# Designing a minibinder for an Xre-like antitoxin domain

The surface covered by the binder was mostly helical, with exposed hydrophobic side chains, a stretch of small residues and several charged groups. It belonged to an antitoxin Xre-like helix-turn-helix domain-containing protein from Pseudomonadota.

The target sequence: MPVAIQAQDFSKSQCAAGLRTALNILDKWKASSEQACQILRISRSTYTRAKQRDSEWAVGLDFDQMQRISLVLNIHAALRLVFDNPENVYGFPSMENRNEFFNGRAPLDIMAQGDMISLYETFRRIDALRGAQW

The starting 88-residue minibinder: MRRRDREFSPEEFEELLRERKDGEEFKEFNQVFKKFTKLLLENLEFLLKDLFEESDLSEEEMKKEKKDVVEFVRKLRDLVDKEQSRQE

Here is the predicted structure of the unmutated complex.
């Protein structure tokens, strides 16, 4: 039923591009391979293949993996809207943060806990920074 | 009944996600995700510009990669919309 339709609705080239983009973002955030695999719920072999940037490589992703990729892209988008310079856009996720939610941990460490709630809440807290007035 | 435009506290959202295996809570999660995917689509080309500016990819490779990412996000939004309509 819906699962088979979902697989046919996405080309494997499109899934591979989404995955490569999310991994590029995670690399710029200084995520380890372990963190990236936890955040995106992908295997080490999938991670390695995606990093090789083989144009002929095709990958199938399930809906949960696609949503995780989308959240990584959304977090990047939120950071770009919040911060004026690239040093903060790509540095903020790896910096320890005393904010109540992060509690002294880097946002990237929270994201890498592997559950969807942690990833989503990181997005919400970063997006909420847009409300600061200066 | 939960209102779609209600602001969620972190505790309320965590509870919602913990209960998402229920059909009603799953619908709420998808509505939140749909909102964020729509916002990403509205800003996607601007936001990808910065990511790919310093890339080693050729102009043609970059153009294809961006196109595939845009279509990936569009299809994901459409899929979330279809899932939500079907469950209503």
């Amino acid at each position: 039923m819906p699962v088979a339709i979902q697989a046919q609705d996405f080309s494997k080239s499109q899934c591979a591009a989404g995955l490569r983009t999310a991994l590029n973002i995670l690399d710029k955030w200084k995520a380890s391979s372990e963190q990236a695999c936890q955040i995106l719920r992908i295997s080490r072999s999938t991670y390695t293949r995606a990093k090789q940037r083989d144009s002929e490589w095709a990958v199938g992703l399930d809906f949960d993996q696609m949503q995780r990729i989308s959240l990584v892209l959304n977090i990047h988008a939120a950071l770009r809207l919040v911060f004026d310079n690239p040093e903060n856009v790509y540095g903020f996720p790896s910096m320890e943060n005393r904010n109540e939610f992060f509690n002294g941990r880097a946002p990237l460490d929270i994201m890498a806990q592997g559950d969807m709630i942690s990833l989503y809440e990181t997005f919400r807290r970063i997006d909420a920074l847009r409300g600061a007035q200066w | 009944m939960r209102r779609r435009d209600r602001e969620f506290s972190p505790e309320e959202f965590e509870e919602l996600l913990r209960e998402r295996k229920d059909g009603e809570e799953f619908k709420e999660f998808n509505q939140v995700f749909k909102k964020f995917t729509k916002l990403l689509l509205e800003n996607l080309e601007f936001l990808l510009k910065d990511l790919f500016e310093e890339s080693d990819l050729s102009e043609e490779e970059m153009k294809k990669e961006k196109k595939d990412v845009v279509e990936f996000v569009r299809k994901l939004r459409d899929l979330v919309d279809k899932e939500q309509s079907r469950q209503e």

All structures and binding effects described here were inferred by computation, and none was observed in an experiment.

The binder lay on the target through its second and third helices. Helix 2 ran from the target's Met116, Tyr120 and Phe123, past Leu73, to Arg80 and Lys28. Helix 3 covered the target's Gln14, Ala17, Phe63 and Met66.

A script made each variant by editing the incumbent, the best design so far. Edits were carried forward only when a variant brought a predicted gain in binding. Every edited residue was the binder's.

## Helix 3 and the surface around the target's Ala17

The first variant combined Phe52 to Gln with Val69 to Gln, and the result was a large predicted loss. Phe52 had only grazed the target's Thr21, while Val69 had rested on its Ala17. The new complex could not be modelled reliably. Polar glutamine may have suited that close, nonpolar contact poorly, though removing Phe52 could also have unsettled the binder's fold.

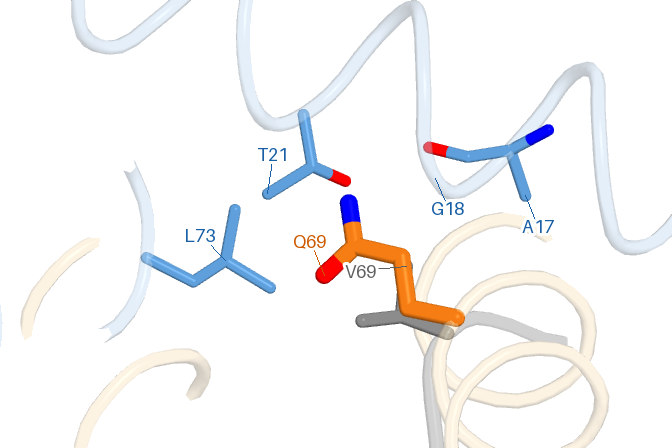
Val69 to Gln, overlaid on the incumbent's pose near target Ala17, Gly18 and Thr21, with the old side chain gray, the new one orange and target residues blue. Dashes in these pictures mark polar contacts in a single prediction; the description keeps to bonds found in a majority of the models.

Asp68 to Glu with Arg86 to His gave a predicted loss. Asp68 had hydrogen-bonded to the target's Ser13 and lain against Gln14 and Ala17. The longer glutamate traded these for a salt bridge to target Arg20, and the binder shifted. Position 86 had no lasting contact either way, so the trade at 68 seemed the likelier cause.

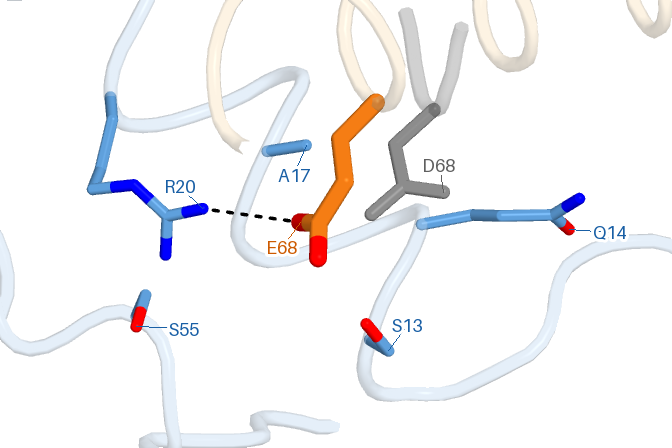
Asp68 to Glu, with target Ser13, Gln14, Ala17 and Arg20.

A large predicted loss followed Glu14 to Ile, Val69 to His and Val80 to Thr. The binder's Glu14 had made no stable contact, but the valines had covered the target's Ala17 and Phe63. No dependable pose emerged. Two nonpolar contact residues had become more polar at once, and either might have mattered.

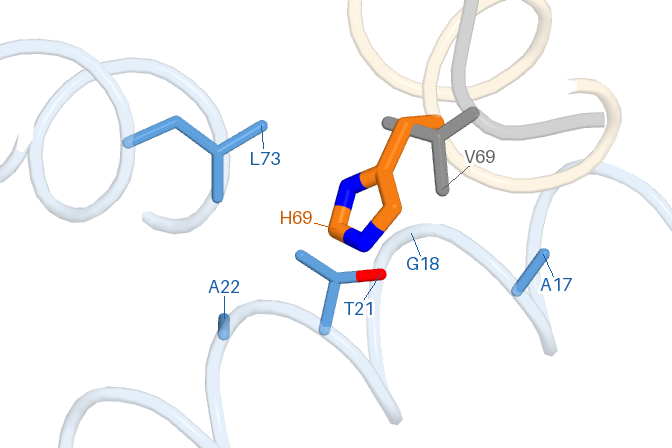
Val69 to His, overlaid on the incumbent's pose near target Ala17, Gly18 and Thr21.

Leu40 to Ile, Glu65 to His and Lys82 to Gln together produced a predicted loss. In a shifted pose, Ile40 still met the target's Leu73 and Asn74, and Gln82 reached its Ile5. His65 stayed on target Ala17 but exchanged the salt bridge with Arg20 for a hydrogen bond to Thr21, plausibly a poor substitute for paired charges.

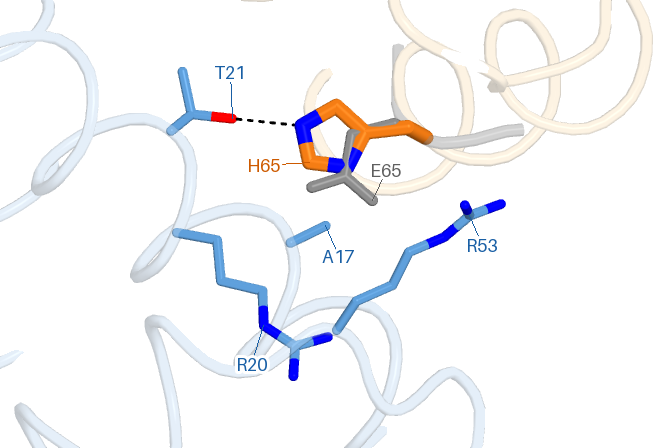
Glu65 to His, with target Ala17, Arg20 and Thr21.

## The hydrophobic center and its margins

The prediction was essentially unchanged by Pro10 to Gln, Phe33 to Arg and Phe72 to Trp. Phe72 had nestled among the target's Phe10, Gln14, Cys15, Gly18, Met66 and Ile69. Tryptophan kept most of these, exchanging Gly18 for Ser70, which suggested room for either aromatic ring. As the binder moved, Arg33 left target Gln67 and Ser70 for Tyr120, and Gln10 found target Glu96.

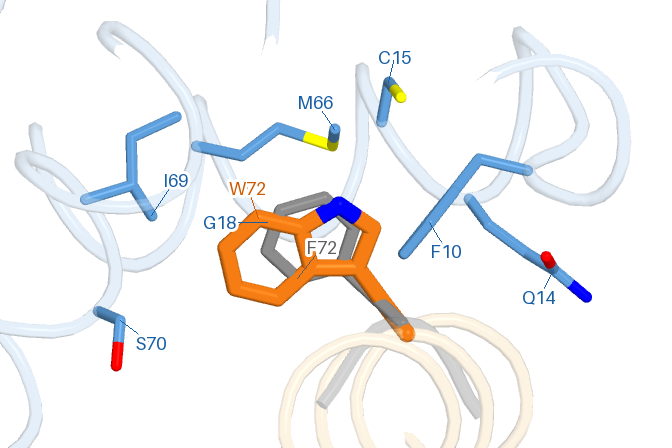
Phe72 to Trp, with target Phe10, Cys15, Met66, Ile69 and Ser70.

Leu17 to Asn, Asp50 to Asn and Leu76 to Glu came with a large predicted loss. Leu17 had no regular partner on the target. Asp50 had paired with target Arg80 and hydrogen-bonded to Tyr90, while Leu76 had sat among target Phe10, Phe63 and Met66. The variant could not be placed with confidence. Neutralizing a salt bridge and putting a charge in a greasy patch were both plausible causes.

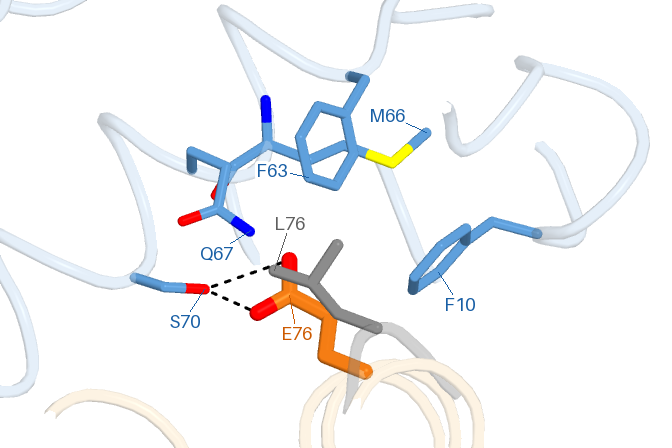
Leu76 to Glu, with target Phe10, Phe63 and Met66.

Phe13 to Ser with Glu83 to Pro made no appreciable predicted difference. Neither original residue had held a stable contact. Although the pose shifted, Ser13 merely brushed the target's Arg125 and Pro83 stayed clear, consistent with two peripheral positions.

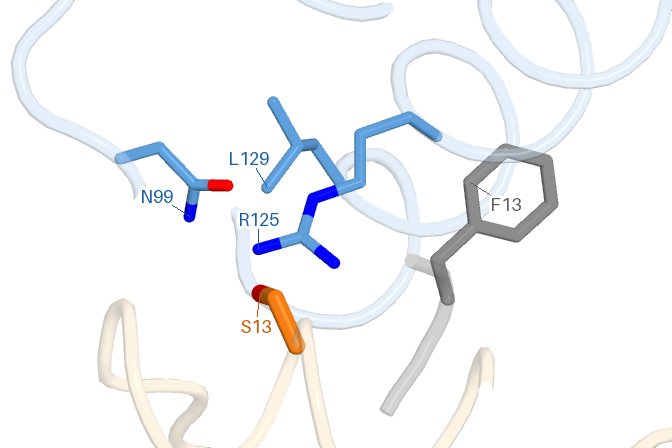
Phe13 to Ser, with the old binder overlaid on the new pose near target Asn99, Arg125 and Leu129.

With Phe13 to Trp, Phe33 to Leu and Leu79 to Trp, predicted binding stayed about level. Trp13 reached the target's Ile117 and Glu121, and Trp79 extended a contact with target Phe10 to Ile5, Asp9 and Phe63. The smaller Leu33 nearly lost touch with target Gln67 and Ser70. The added bulk may have offset that retreat, or neither may have mattered much.

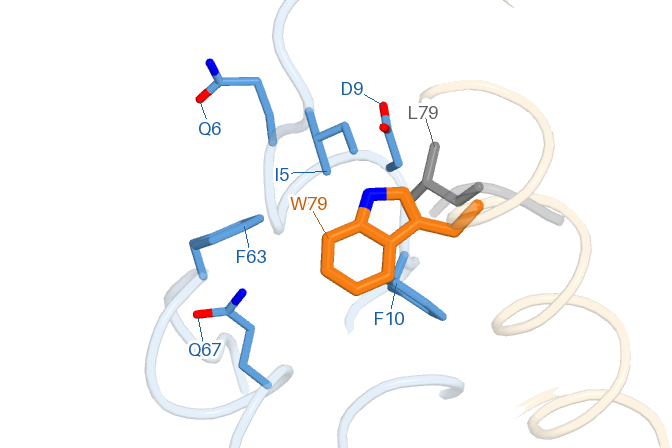
Leu79 to Trp, with the old binder overlaid on the new pose near target Ile5, Asp9, Phe10 and Phe63.

## Along helix 2 and across to helix 3

Phe8 to Leu with Asp50 to Glu brought a predicted gain, and this variant became the incumbent. Position 8 stayed off the target. Glu50 kept the salt bridge to target Arg80, though here without the hydrogen bond to Tyr90. The binder shifted, and its Glu54 paired with target Lys28. The longer acid may have allowed both salt bridges at once, but its effect was not isolated.

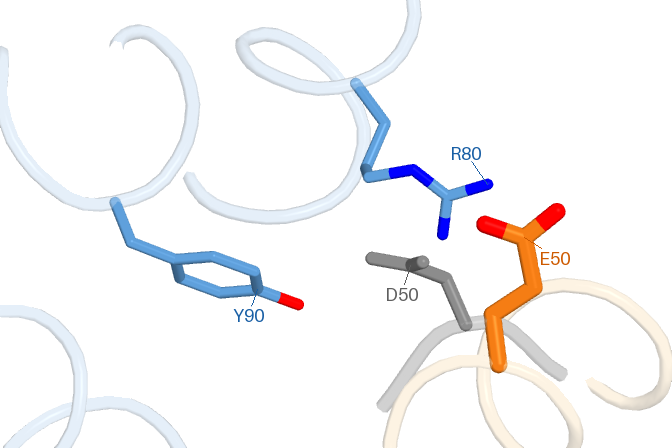
Asp50 to Glu, with target Arg80 and Tyr90.

Next came Phe33 to Trp, Asp68 to Thr and Glu83 to Asp, for a large predicted loss. Trp33 kept the target's Gln67 and Ser70, and Asp83 reached its Pro2. Thr68 lay against target Gln14 and Ala17 but lacked aspartate's hydrogen bond to Ser13. The binder moved, and its Glu71 left target Gln14. These modest changes did not readily explain so large a drop.

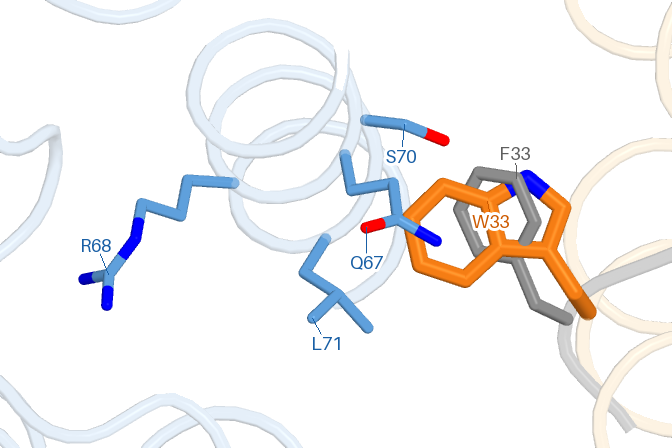
Phe33 to Trp, with target Gln67, Ser70 and Leu71.

Glu25 to Tyr and Glu65 to Tyr led to a predicted loss. Tyr25 made a new contact with the target's Tyr120, and Tyr65 hydrogen-bonded to its Ala17 backbone and Thr21. However, the salt bridge to target Arg20 disappeared, as it had with histidine, again suggesting that neutral hydrogen bonds did not replace the charge.

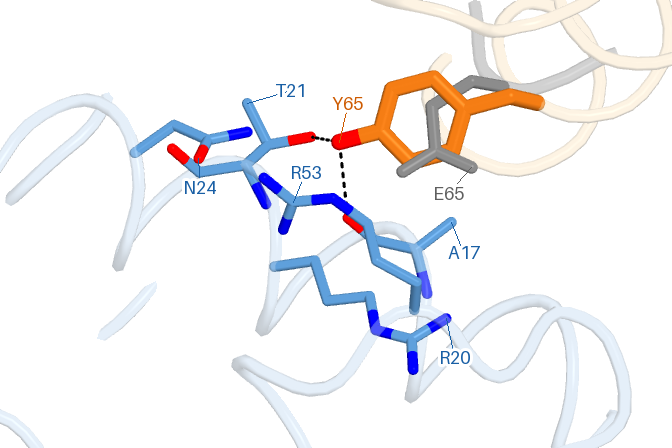
Glu65 to Tyr, with target Ala17, Arg20 and Thr21.

Neither a clear gain nor a loss was predicted for Phe13 to Met, Val32 to Tyr and Val80 to Tyr. Tyr32 settled on the target's Tyr120, which valine had only skimmed in this incumbent, and Tyr80 kept target Phe63 while adding a hydrogen bond to Gln67. Against that, Met13 gave up contacts that Phe13 had acquired with target Phe101 and Glu121, and the binder's Glu54 lost its salt bridge. The effects may have cancelled.

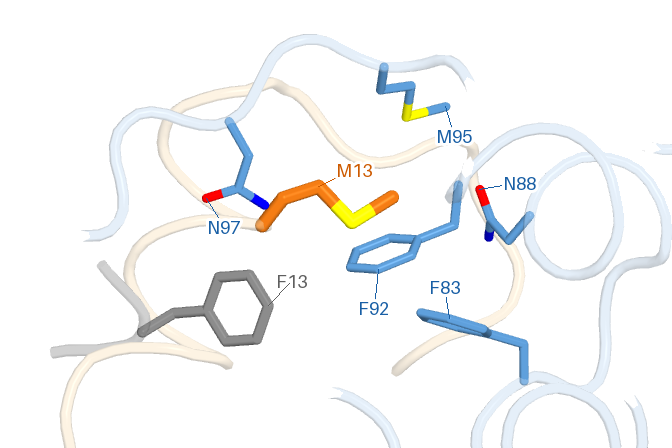
Phe13 to Met, with the old binder overlaid on the new pose near target Phe83, Phe92 and Met95.

## The rim and the loops

Leu16 to Val, Lys75 to Gly and Lys82 to Gln left the prediction much as it was. Lys75 had touched the target's Phe10 and hydrogen-bonded to its Asp9 backbone and Gln14, whereas glycine kept only a faint touch on Phe10. Val16 stayed away, and Gln82 grazed target Ile5. The lysine's bonds apparently contributed little, perhaps because water could replace them.

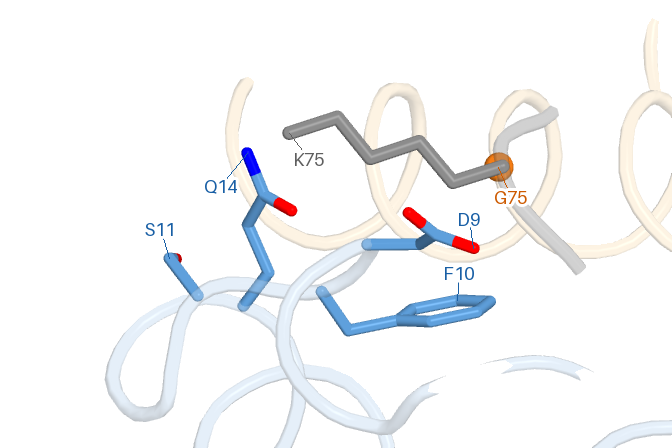
Lys75 to Gly, with target Asp9, Phe10 and Gln14.

Leu8 to Gln, Asp22 to Thr and Asn43 to Ala yielded a predicted gain and a new incumbent. None of these positions held a lasting target contact before or after, so the interface offered no explanation. Alanine favors helices more than asparagine does and might have steadied helix 2, but that remained conjecture.

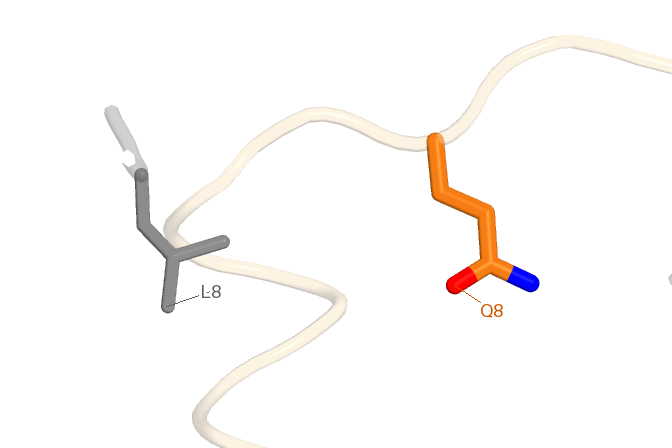
Leu8 to Gln, with the old binder overlaid on the new pose and no target residue near enough to draw.

## The nonpolar faces of helices 2 and 3

For Leu40 to Met, Glu65 to Asn and Val69 to Leu, the predicted loss was large. Met40 added the target's Ala77 to Leu73 and Asn74, and Leu69 added its Thr21 to Ala17. Asn65, though, lost the salt bridge to target Arg20, and the binder's Phe29, Val32 and Phe33 each lost a partner. The missing charge fitted earlier results, and the longer side chains may also have disturbed the fit.

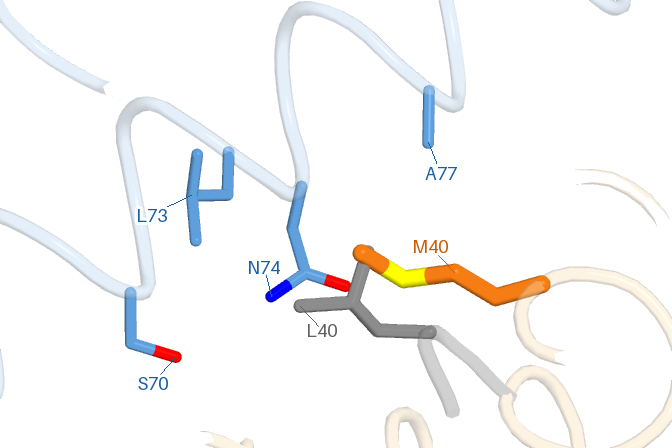
Leu40 to Met, with target Leu73, Asn74 and Ala77.

Leu39 to Met with Leu76 to Met was predicted to be roughly neutral. Met39, previously out of contact, just reached the target's Arg130. Met76 retained leucine's partners, target Phe10, Phe63 and Met66, and added Gln67, while the binder's Val80 slipped off Phe63. This patch seemed to accept either nonpolar chain.

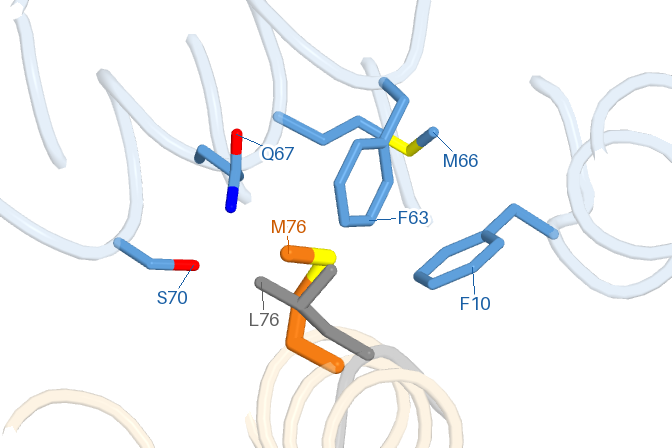
Leu76 to Met, with target Phe10, Phe63, Met66 and Gln67.

Val32 to Phe, Lys75 to Gly and Lys82 to Gln delivered a predicted gain, and all three were carried forward. Valine had touched only the target's Tyr120, whereas the phenyl ring also covered Phe123 and Arg124. Gly75 gave up the lysine's contacts, and position 82 remained free. Those two edits had appeared in a neutral variant, making Phe32 the likeliest source, although the background differed and tyrosine at 32 had brought no net gain in other company.

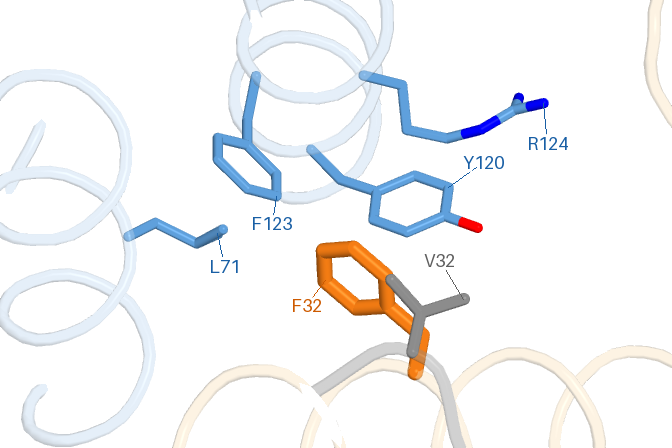
Val32 to Phe, with target Tyr120, Phe123 and Arg124.

Glu7 to His with Val69 to Leu registered a predicted loss. Position 7 stayed off the target. Leu69 again spread from the target's Ala17 to Thr21, and although a few contacts appeared elsewhere, the binder's Leu51 lost target His76. Every replacement of Val69 had been larger and had come with a predicted loss, suggesting limited room, though none was tested alone.

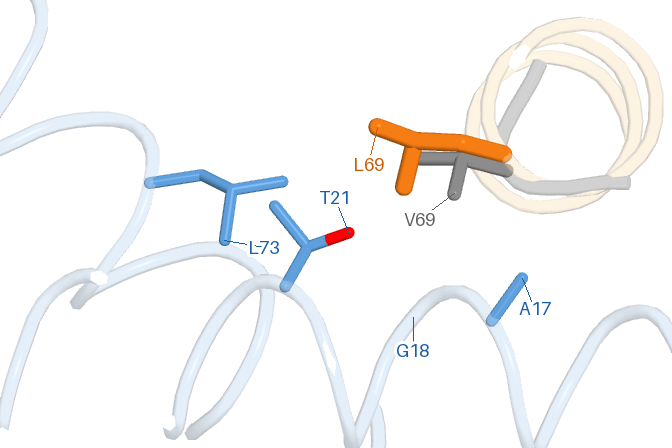
Val69 to Leu, with target Ala17, Gly18 and Thr21.

## The resulting interface

The best design overall carried Phe8 to Gln, Asp22 to Thr, Val32 to Phe, Asn43 to Ala, Asp50 to Glu, Lys75 to Gly and Lys82 to Gln. It showed a large predicted gain over the start, with a confidently modelled interface.

Its sequence: MRRRDREQSPEEFEELLRERKTGEEFKEFNQFFKKFTKLLLEALEFLLKELFEESDLSEEEMKKEKKDVVEFVRGLRDLVDQEQSRQE

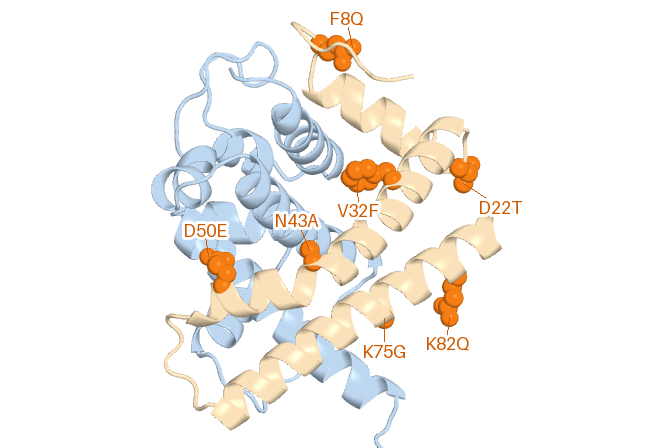
The whole final complex, with the target pale blue, the binder pale orange and side chains that differ from the start shown as orange spheres.

The predictions favored two largely nonpolar helical faces. On helix 2, the binder's Phe29, Phe32 and Phe36 covered the target's Met116, Tyr120 and Phe123, while Leu40, Leu47 and Leu51 continued over target Leu73, Ala77 and Ile25. On helix 3, they favored an aromatic ring at 72 against target Cys15, Met66 and Ile69, leucine or methionine at 76 beside target Phe63, and a compact valine at 69 over target Ala17.

Around those faces, they favored glutamates at binder positions 50, 54 and 65, facing the target's Arg80, Lys28 and Arg20, and keeping aspartate at 68 beside target Gln14. Binder positions 13 and 75 appeared forgiving. With the caution that edits always came in groups, the predictions argued against removing the charge at 50 or 65, enlarging 69, placing an acid at 76, or adding contacts at the expense of a well-placed salt bridge.